# Side-chain swaps in an antibody Fv against a YcaO domain-containing protein

The target was a YcaO domain-containing protein from Streptomycetaceae, possibly a single domain of it: MATATLVGPNSDHVLDRTLLGALLWAVAEKDSGLQHVTVAARPGRTDVVLFYTGTSPCAADAAGADLCRRALWAASQLDGWRLRPGPR

The starting Fv, with heavy (HC) and light (LC) chains each numbered sequentially: VH: QLQLQESGPGLVKPSETLTLTCTVSGGSISTSGYYWVWIRQPPGKGLEWIGHIFYGGIKNYNPSLKSRVTVSVDTSKNQFSLKLNSVAATDTALYYCARAKFGRGDPALDIWGQGTLVTVSS VL: QSALTQPASVSGSPGQSITISCTGTSSDVDEYEFFSWYQQHPGKAPELMIYKDSERPSGVSDRFSGSKSGNTASLTISGLQAEDEADYYCSSVLQNNPFVFGGGTKLTVL

Backbone model:
Amino acid sequence: MATATLVGPNSDHVLDRTLLGALLWAVAEKDSGLQHVTVAARPGRTDVVLFYTGTSPCAADAAGADLCRRALWAASQLDGWRLRPGPR
Amino acid sequence: QLQLQESGPGLVKPSETLTLTCTVSGGSISTSGYYWVWIRQPPGKGLEWIGHIFYGGIKNYNPSLKSRVTVSVDTSKNQFSLKLNSVAATDTALYYCARAKFGRGDPALDIWGQGTLVTVSS
Amino acid sequence: QSALTQPASVSGSPGQSITISCTGTSSDVDEYEFFSWYQQHPGKAPELMIYKDSERPSGVSDRFSGSKSGNTASLTISGLQAEDEADYYCSSVLQNNPFVFGGGTKLTVL
Repeated sequence: MATATLVGPNSDHVLDRTLLGALLWAVAEKDSGLQHVTVAARPGRTDVVLFYTGTSPCAADAAGADLCRRALWAASQLDGWRLRPGPR
Repeated sequence: QLQLQESGPGLVKPSETLTLTCTVSGGSISTSGYYWVWIRQPPGKGLEWIGHIFYGGIKNYNPSLKSRVTVSVDTSKNQFSLKLNSVAATDTALYYCARAKFGRGDPALDIWGQGTLVTVSS
Repeated sequence: QSALTQPASVSGSPGQSITISCTGTSSDVDEYEFFSWYQQHPGKAPELMIYKDSERPSGVSDRFSGSKSGNTASLTISGLQAEDEADYYCSSVLQNNPFVFGGGTKLTVL
């Protein structure tokens, strides 16, 4: 299971959960092992929970971060949103 | 073998709209996992990303051009297009269409069209 | 102006090795990722030579190698040949911009 947090351009913007879910599935690689996507959208913050099969927790966190970056690169609907850096 | 071919006018007057079309052959524009990308190159200068389309009509744009740019896809013709509004002399460039394959987190432009020169002049 | 800095030109003799650098100019909070390199001969479209910092596409000679250290990528061409004379562009991902390009380097083979 992997988690990621997107931070908005301001504290008033709420992402559409259905839109973000669709974007994440659209940019997912077919053999990634992605099984489930849960989006918790709040003003200025969106948390994403991703479930991967066949991978370690470290590999799942890396895959989840990559998935979110691909969505950010792909879609202008996410303009101003940024992936919060994971622990380093 | 997938190939890309740009088409459109070679000359556009200032303040008008530039429209270019890229035709995809040897593959489908509807295939998931690829970006269909517009890049330009002013004469004697470097490369600049304009914008792109991803599967399902998902789009992104260079922030410096976003207010003037529209990209679109026509799946029935296997084509994608660029509109650049209110052109000026600084929009004179070679315009390329290209494909980016998404591997694990790396967009790489692996297939390019031949480019089409667009001159903005009175 | 370009967020990626390349030397304007480099030169080498046939059979030698040369290296072209590409350095991100952003602050230490901005990280450049997944460097790619493109070769462009005069009047031709760019061709992908290196992606993912060091990977070669099928059909690209192993004389071309890429590496990365921090925000600096390097393209090395060994066994330099006349047909290597071209312009070379690096590119990278920066935040929401997947296609940041360097200003280009003209390689001359003497």

All structures here were modeled, so every effect on binding is a prediction and not a measurement.

## Step 1: HC K59T and HC P107L

The variant with HC K59T and HC P107L was predicted to bind better than the start and became the current lead. In CDR-H2, HC T59 kept lysine's backbone hydrogen bonds to target S76. In CDR-H3, HC L107 lay against target W73, as proline had. HC R104 gained contact with target D66, while HC F102 left target W73. Removing proline may have let the loop resettle, but neither swap was tested alone.

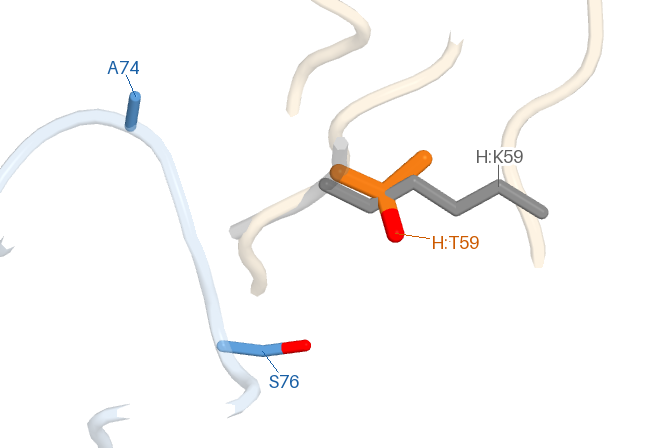
HC K59T beside target A74 and S76, with the old side chain gray, the new one orange and target residues blue. Throughout, dashed lines are the polar contacts of just the one model drawn; the text counts only contacts that most of the models share.

## Step 2: HC T59I

HC T59I pushed predicted binding sharply downward and was dropped. Threonine had held target S76 through its backbone, whereas the isoleucine variant could not be placed reliably. Since both lysine and threonine were tolerated, this position may need a polar side chain.

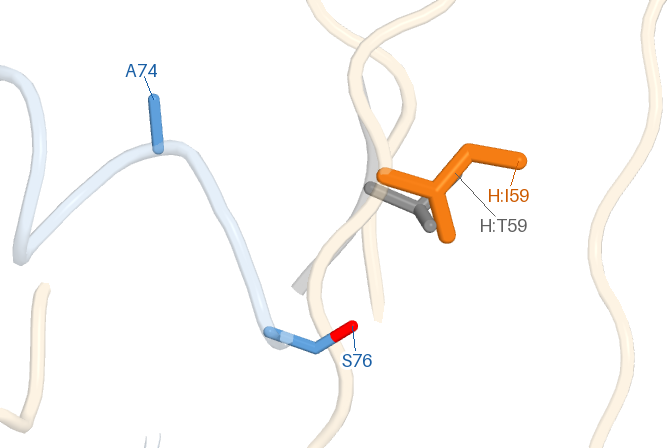
HC T59I with target A74 and S76.

## Step 3: HC G103S

HC G103S was favorable for modeled binding and joined the current lead. This CDR-H3 glycine had only grazed target E29 and R70, and serine made no lasting contact. However, HC F102 settled against target D66 and W73, and HC Y35 gained a hydrogen bond to the target R70 backbone. Replacing flexible glycine plausibly steadied the loop.

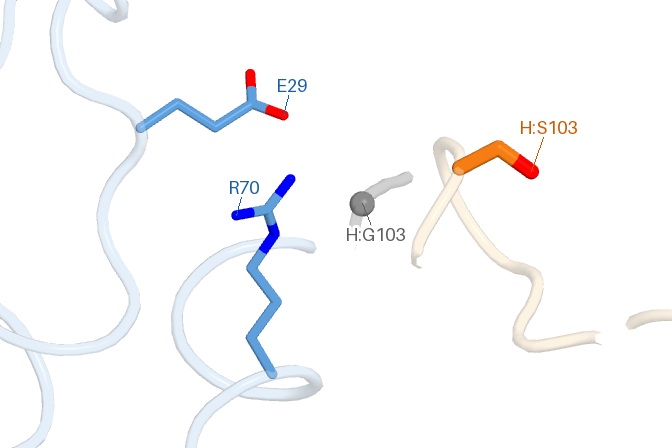
HC G103S with target E29 and R70.

## Step 4: HC I58V, HC N60F and LC E33D

Set against the current lead, the variant with HC I58V, HC N60F and LC E33D had inferior predicted binding and was discarded. HC V58 kept the packing against target L23, A74 and A75, and LC D33 formed a salt bridge with target R69. But HC F60 lost asparagine's hydrogen bond to the target W73 backbone. HC H52 and HC T59 each lost a hydrogen bond too, and HC K66 lost its salt bridge to target D79. The bulky ring may have disturbed this polar network.

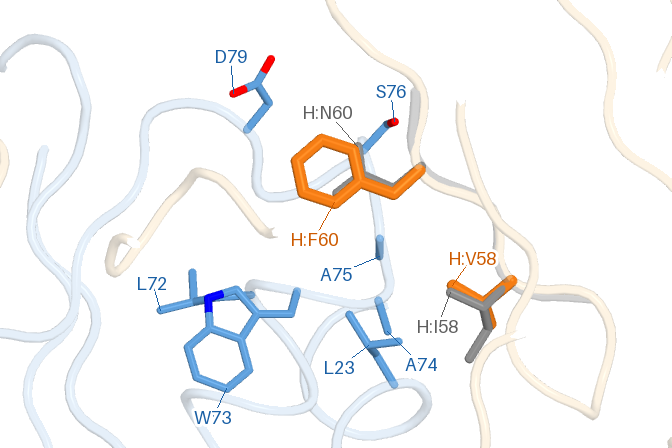
HC N60F and HC I58V with target L23, W73, A74, A75, S76 and D79.

## Step 5: HC N60I

For HC N60I, the predicted outcome was a large loss of affinity, so asparagine stayed. Its amide had bonded to the target W73 backbone, which isoleucine's side chain cannot do. No trustworthy pose emerged, but together with step 4, the result suggested that this bond mattered.

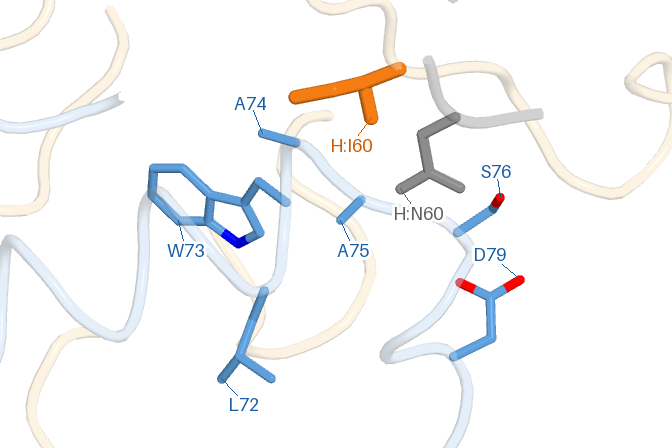
HC N60I with target W73, A74, A75 and S76.

## Step 6: HC F102R

The HC F102R variant performed worse than the current lead in the binding prediction and was set aside. The CDR-H3 ring had rested on target D66, R70 and W73. Arginine reached the target V27 backbone with a hydrogen bond but packed only against target R70, bringing two positive charges together. Repulsion and lost packing probably outweighed the new bond.

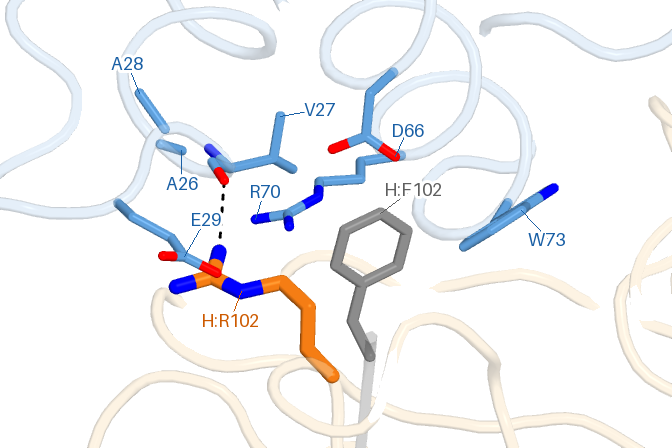
HC F102R with target V27, D66, R70 and W73.

## Step 7: HC F54W

HC F54W left predicted binding essentially where it was and was not kept. The larger CDR-H2 ring stayed on target V27 and traded target A74 for A26. Nearby, HC N60 and HC Y61 gained hydrogen bonds to target S76, while HC H52 and HC T59 each lost one, in what seemed an even exchange.

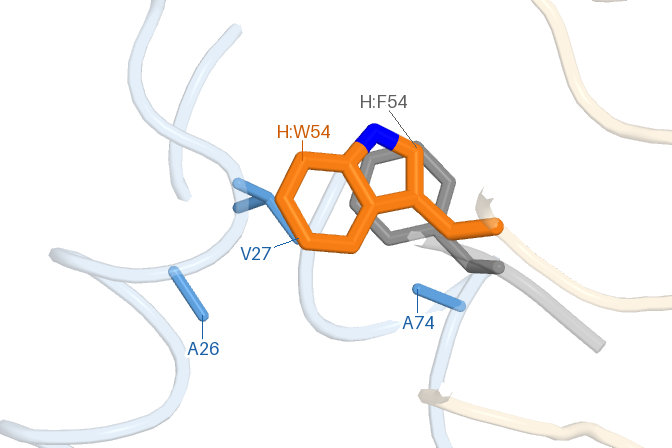
HC F54W with target A26, V27 and A74.

## Step 8: HC H52F, HC T59I and HC F102W

Together, HC H52F, HC T59I and HC F102W were strongly unfavorable for computed binding and were rejected. The complex was too uncertain for new contacts to be read. Phenylalanine could not have supplied histidine's hydrogen bonds to the backbone of target W73 and A74. Still, HC T59I had been very damaging alone, so the other swaps could not be judged.

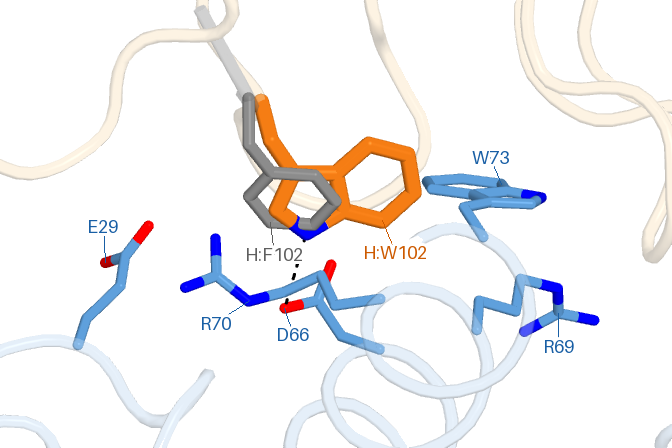
HC F102W with target D66, R70 and W73.

## Step 9: LC D28Q and LC E33Y

With LC D28Q and LC E33Y in CDR-L1, modeled binding was indistinguishable from that of the current lead, which stood. LC Q28, like aspartate, hardly reached target R82. LC Y33 leaned on target R69 and W73, where glutamate had only brushed the arginine. HC Y35 lost its bond to the target R70 backbone, perhaps offsetting the added packing.

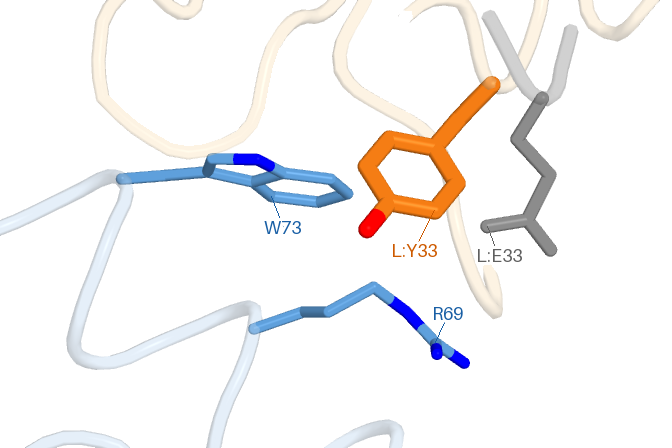
LC E33Y with target R69 and W73.

## Step 10: LC V93N

The prediction for LC V93N was a gain of affinity, and the swap was carried forward. At this CDR-L3 position, valine and asparagine both sat against target W73. Asparagine is similar in size and more polar, but the contacts did not explain its advantage.

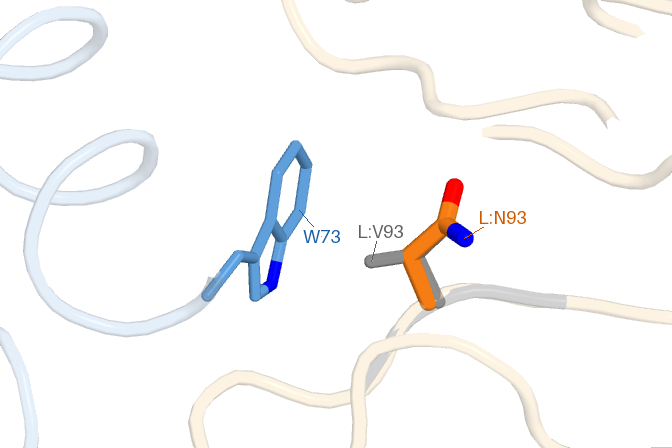
LC V93N with target W73.

## Step 11: HC Y35L

The HC Y35L variant was predicted to outperform the current lead and replaced it. The CDR-H1 tyrosine had touched target A74, whereas leucine held no consistent contact at this stage. HC F102 gained packing against target V27, and HC F54 left target A74. The benefit may have been indirect, with a smaller side chain giving neighboring rings room.

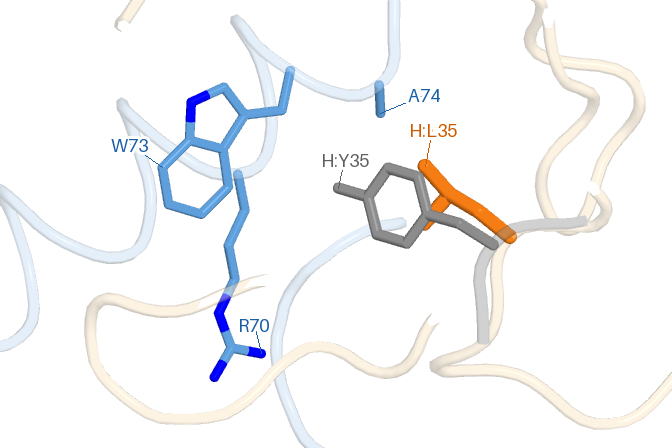
HC Y35L with target R70, W73 and A74.

## Step 12: HC G105S and LC E33Y

HC G105S with LC E33Y moved expected binding neither up nor down, and neither was retained. HC S105 kept the backbone bond to target D66 and added hydrogen bonds to target D66 and R69. LC Y33 also bonded to target R69 and packed against it and target W73. Such polar bonds may only have repaid the cost of displacing water.

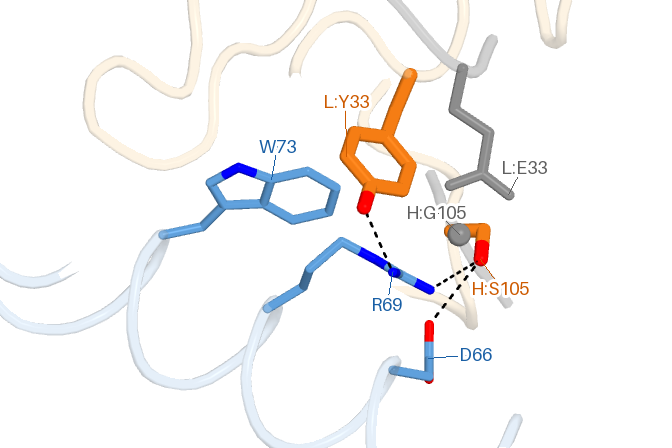
HC G105S and LC E33Y with target D66, R69 and W73.

## Step 13: HC L107F

HC L107F was highly unfavorable for predicted binding, so leucine remained. Phenylalanine still met target W73, but HC H52 lost its hydrogen bond to that residue's backbone. Proline and leucine had both fitted here, suggesting that the larger ring crowded the site.

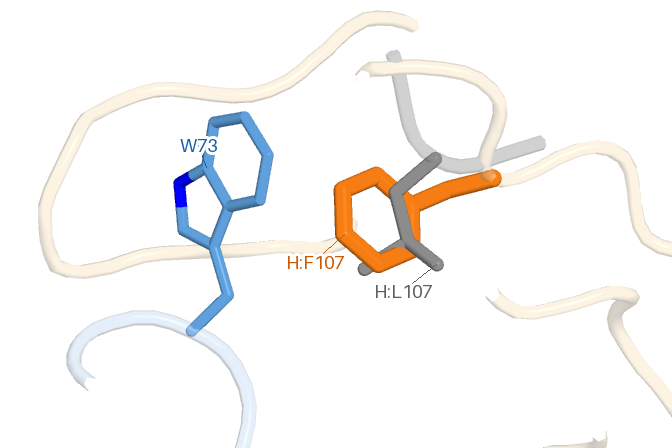
HC L107F with target W73.

## Step 14: HC F54N and LC Q95N

Compared with the current lead, the variant with HC F54N and LC Q95N showed about equal computed binding and was not adopted. HC N54 gave up the ring's packing against target A26 and V27. LC N95 rested on target R82, losing glutamine's contacts with target L72 and L83, including a bond to the latter's backbone. New packing of HC L35 on target A74 and HC R104 on target A63 may have compensated.

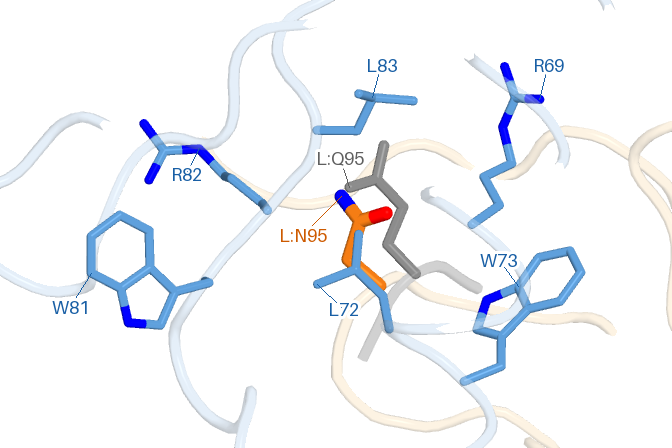
LC Q95N with target L72, R82 and L83.

## Step 15: HC F54Y, HC R104K and LC N96Q

For HC F54Y, HC R104K and LC N96Q, the predicted outcome was higher affinity, and all three entered the current lead. HC Y54 stayed against target A26 and V27 and added a hydrogen bond to the former's backbone. The longer LC Q96 bonded to the backbone of target G80 and W81, which asparagine had only skimmed. HC K104 largely lost arginine's contact with target D66. The new bonds offered a plausible explanation, though no swap was isolated.

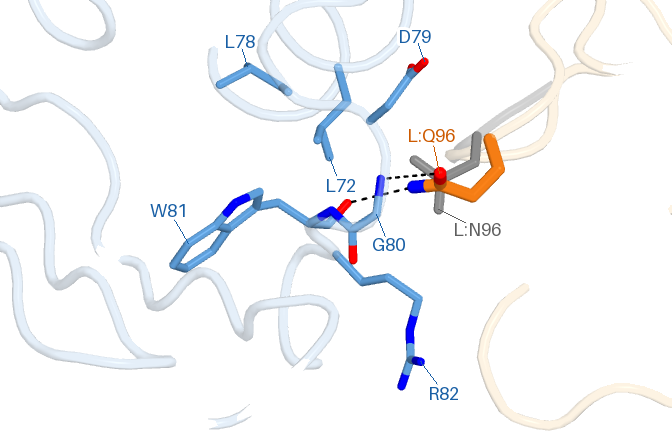
LC N96Q with target L78, G80, W81 and R82.

## Step 16: HC S103M

The HC S103M variant was predicted to bind on par with the current lead, which kept serine. Serine had lightly touched target D66 and R70, and methionine found no stable partner. HC G105 lost its bond to target D66 and LC Q95 left target L72, at no evident cost. As in step 3, simply replacing glycine may have been what counted.

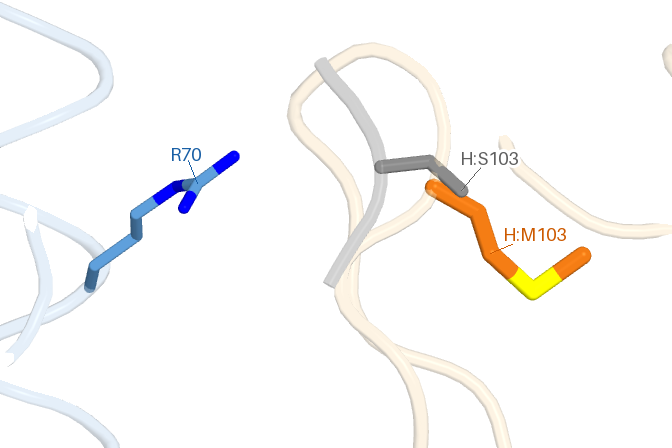
HC S103M with target R70.

## What the predictions favored

The best design came from step 15 and was predicted to bind far better than the start, with a confidently modeled interface. It carried HC Y35L, F54Y, K59T, G103S, R104K and P107L, plus LC V93N and N96Q.

Its sequence was: VH: QLQLQESGPGLVKPSETLTLTCTVSGGSISTSGYLWVWIRQPPGKGLEWIGHIYYGGITNYNPSLKSRVTVSVDTSKNQFSLKLNSVAATDTALYYCARAKFSKGDLALDIWGQGTLVTVSS VL: QSALTQPASVSGSPGQSITISCTGTSSDVDEYEFFSWYQQHPGKAPELMIYKDSERPSGVSDRFSGSKSGNTASLTISGLQAEDEADYYCSSNLQQNPFVFGGGTKLTVL

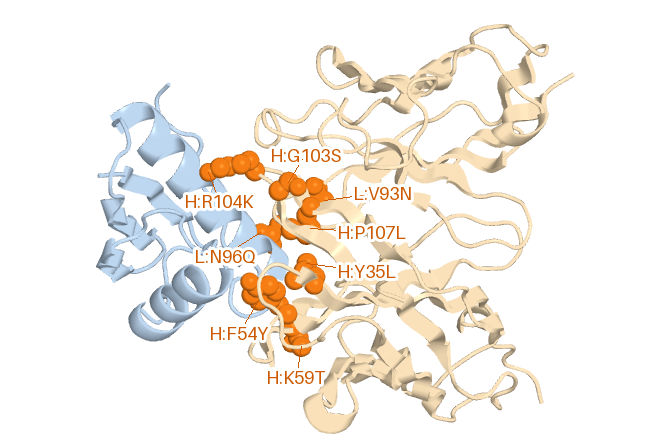
The whole final complex, with the target pale blue, the binder pale orange and side chains that differ from the start as orange spheres.

The modeled interface centered on target W73, a helix residue surrounded by HC F102, HC L107, LC N93 and LC P98. The predictions favored an uncharged ring at HC 102, a medium aliphatic side chain at HC 107 and a small amide at LC 93. Leucine was preferred over tyrosine at HC 35, and serine or methionine over glycine at HC 103.

They also favored side chains able to hydrogen-bond to the target's backbone, as HC H52, HC N60, HC Y54, LC Q95 and LC Q96 did, although HC 54 and LC 95 tolerated change. Hydrophobic HC I58 covered target L23, polar HC T59 paired its backbone with target S76, and positive HC K66 met target D79.

The choices to avoid, by these predictions, were isoleucine at HC 59, hydrophobic side chains at HC 60, a positive charge at HC 102 and a bulky aromatic at HC 107. Extra contacts with target R69 brought no predicted gain in any combination tried.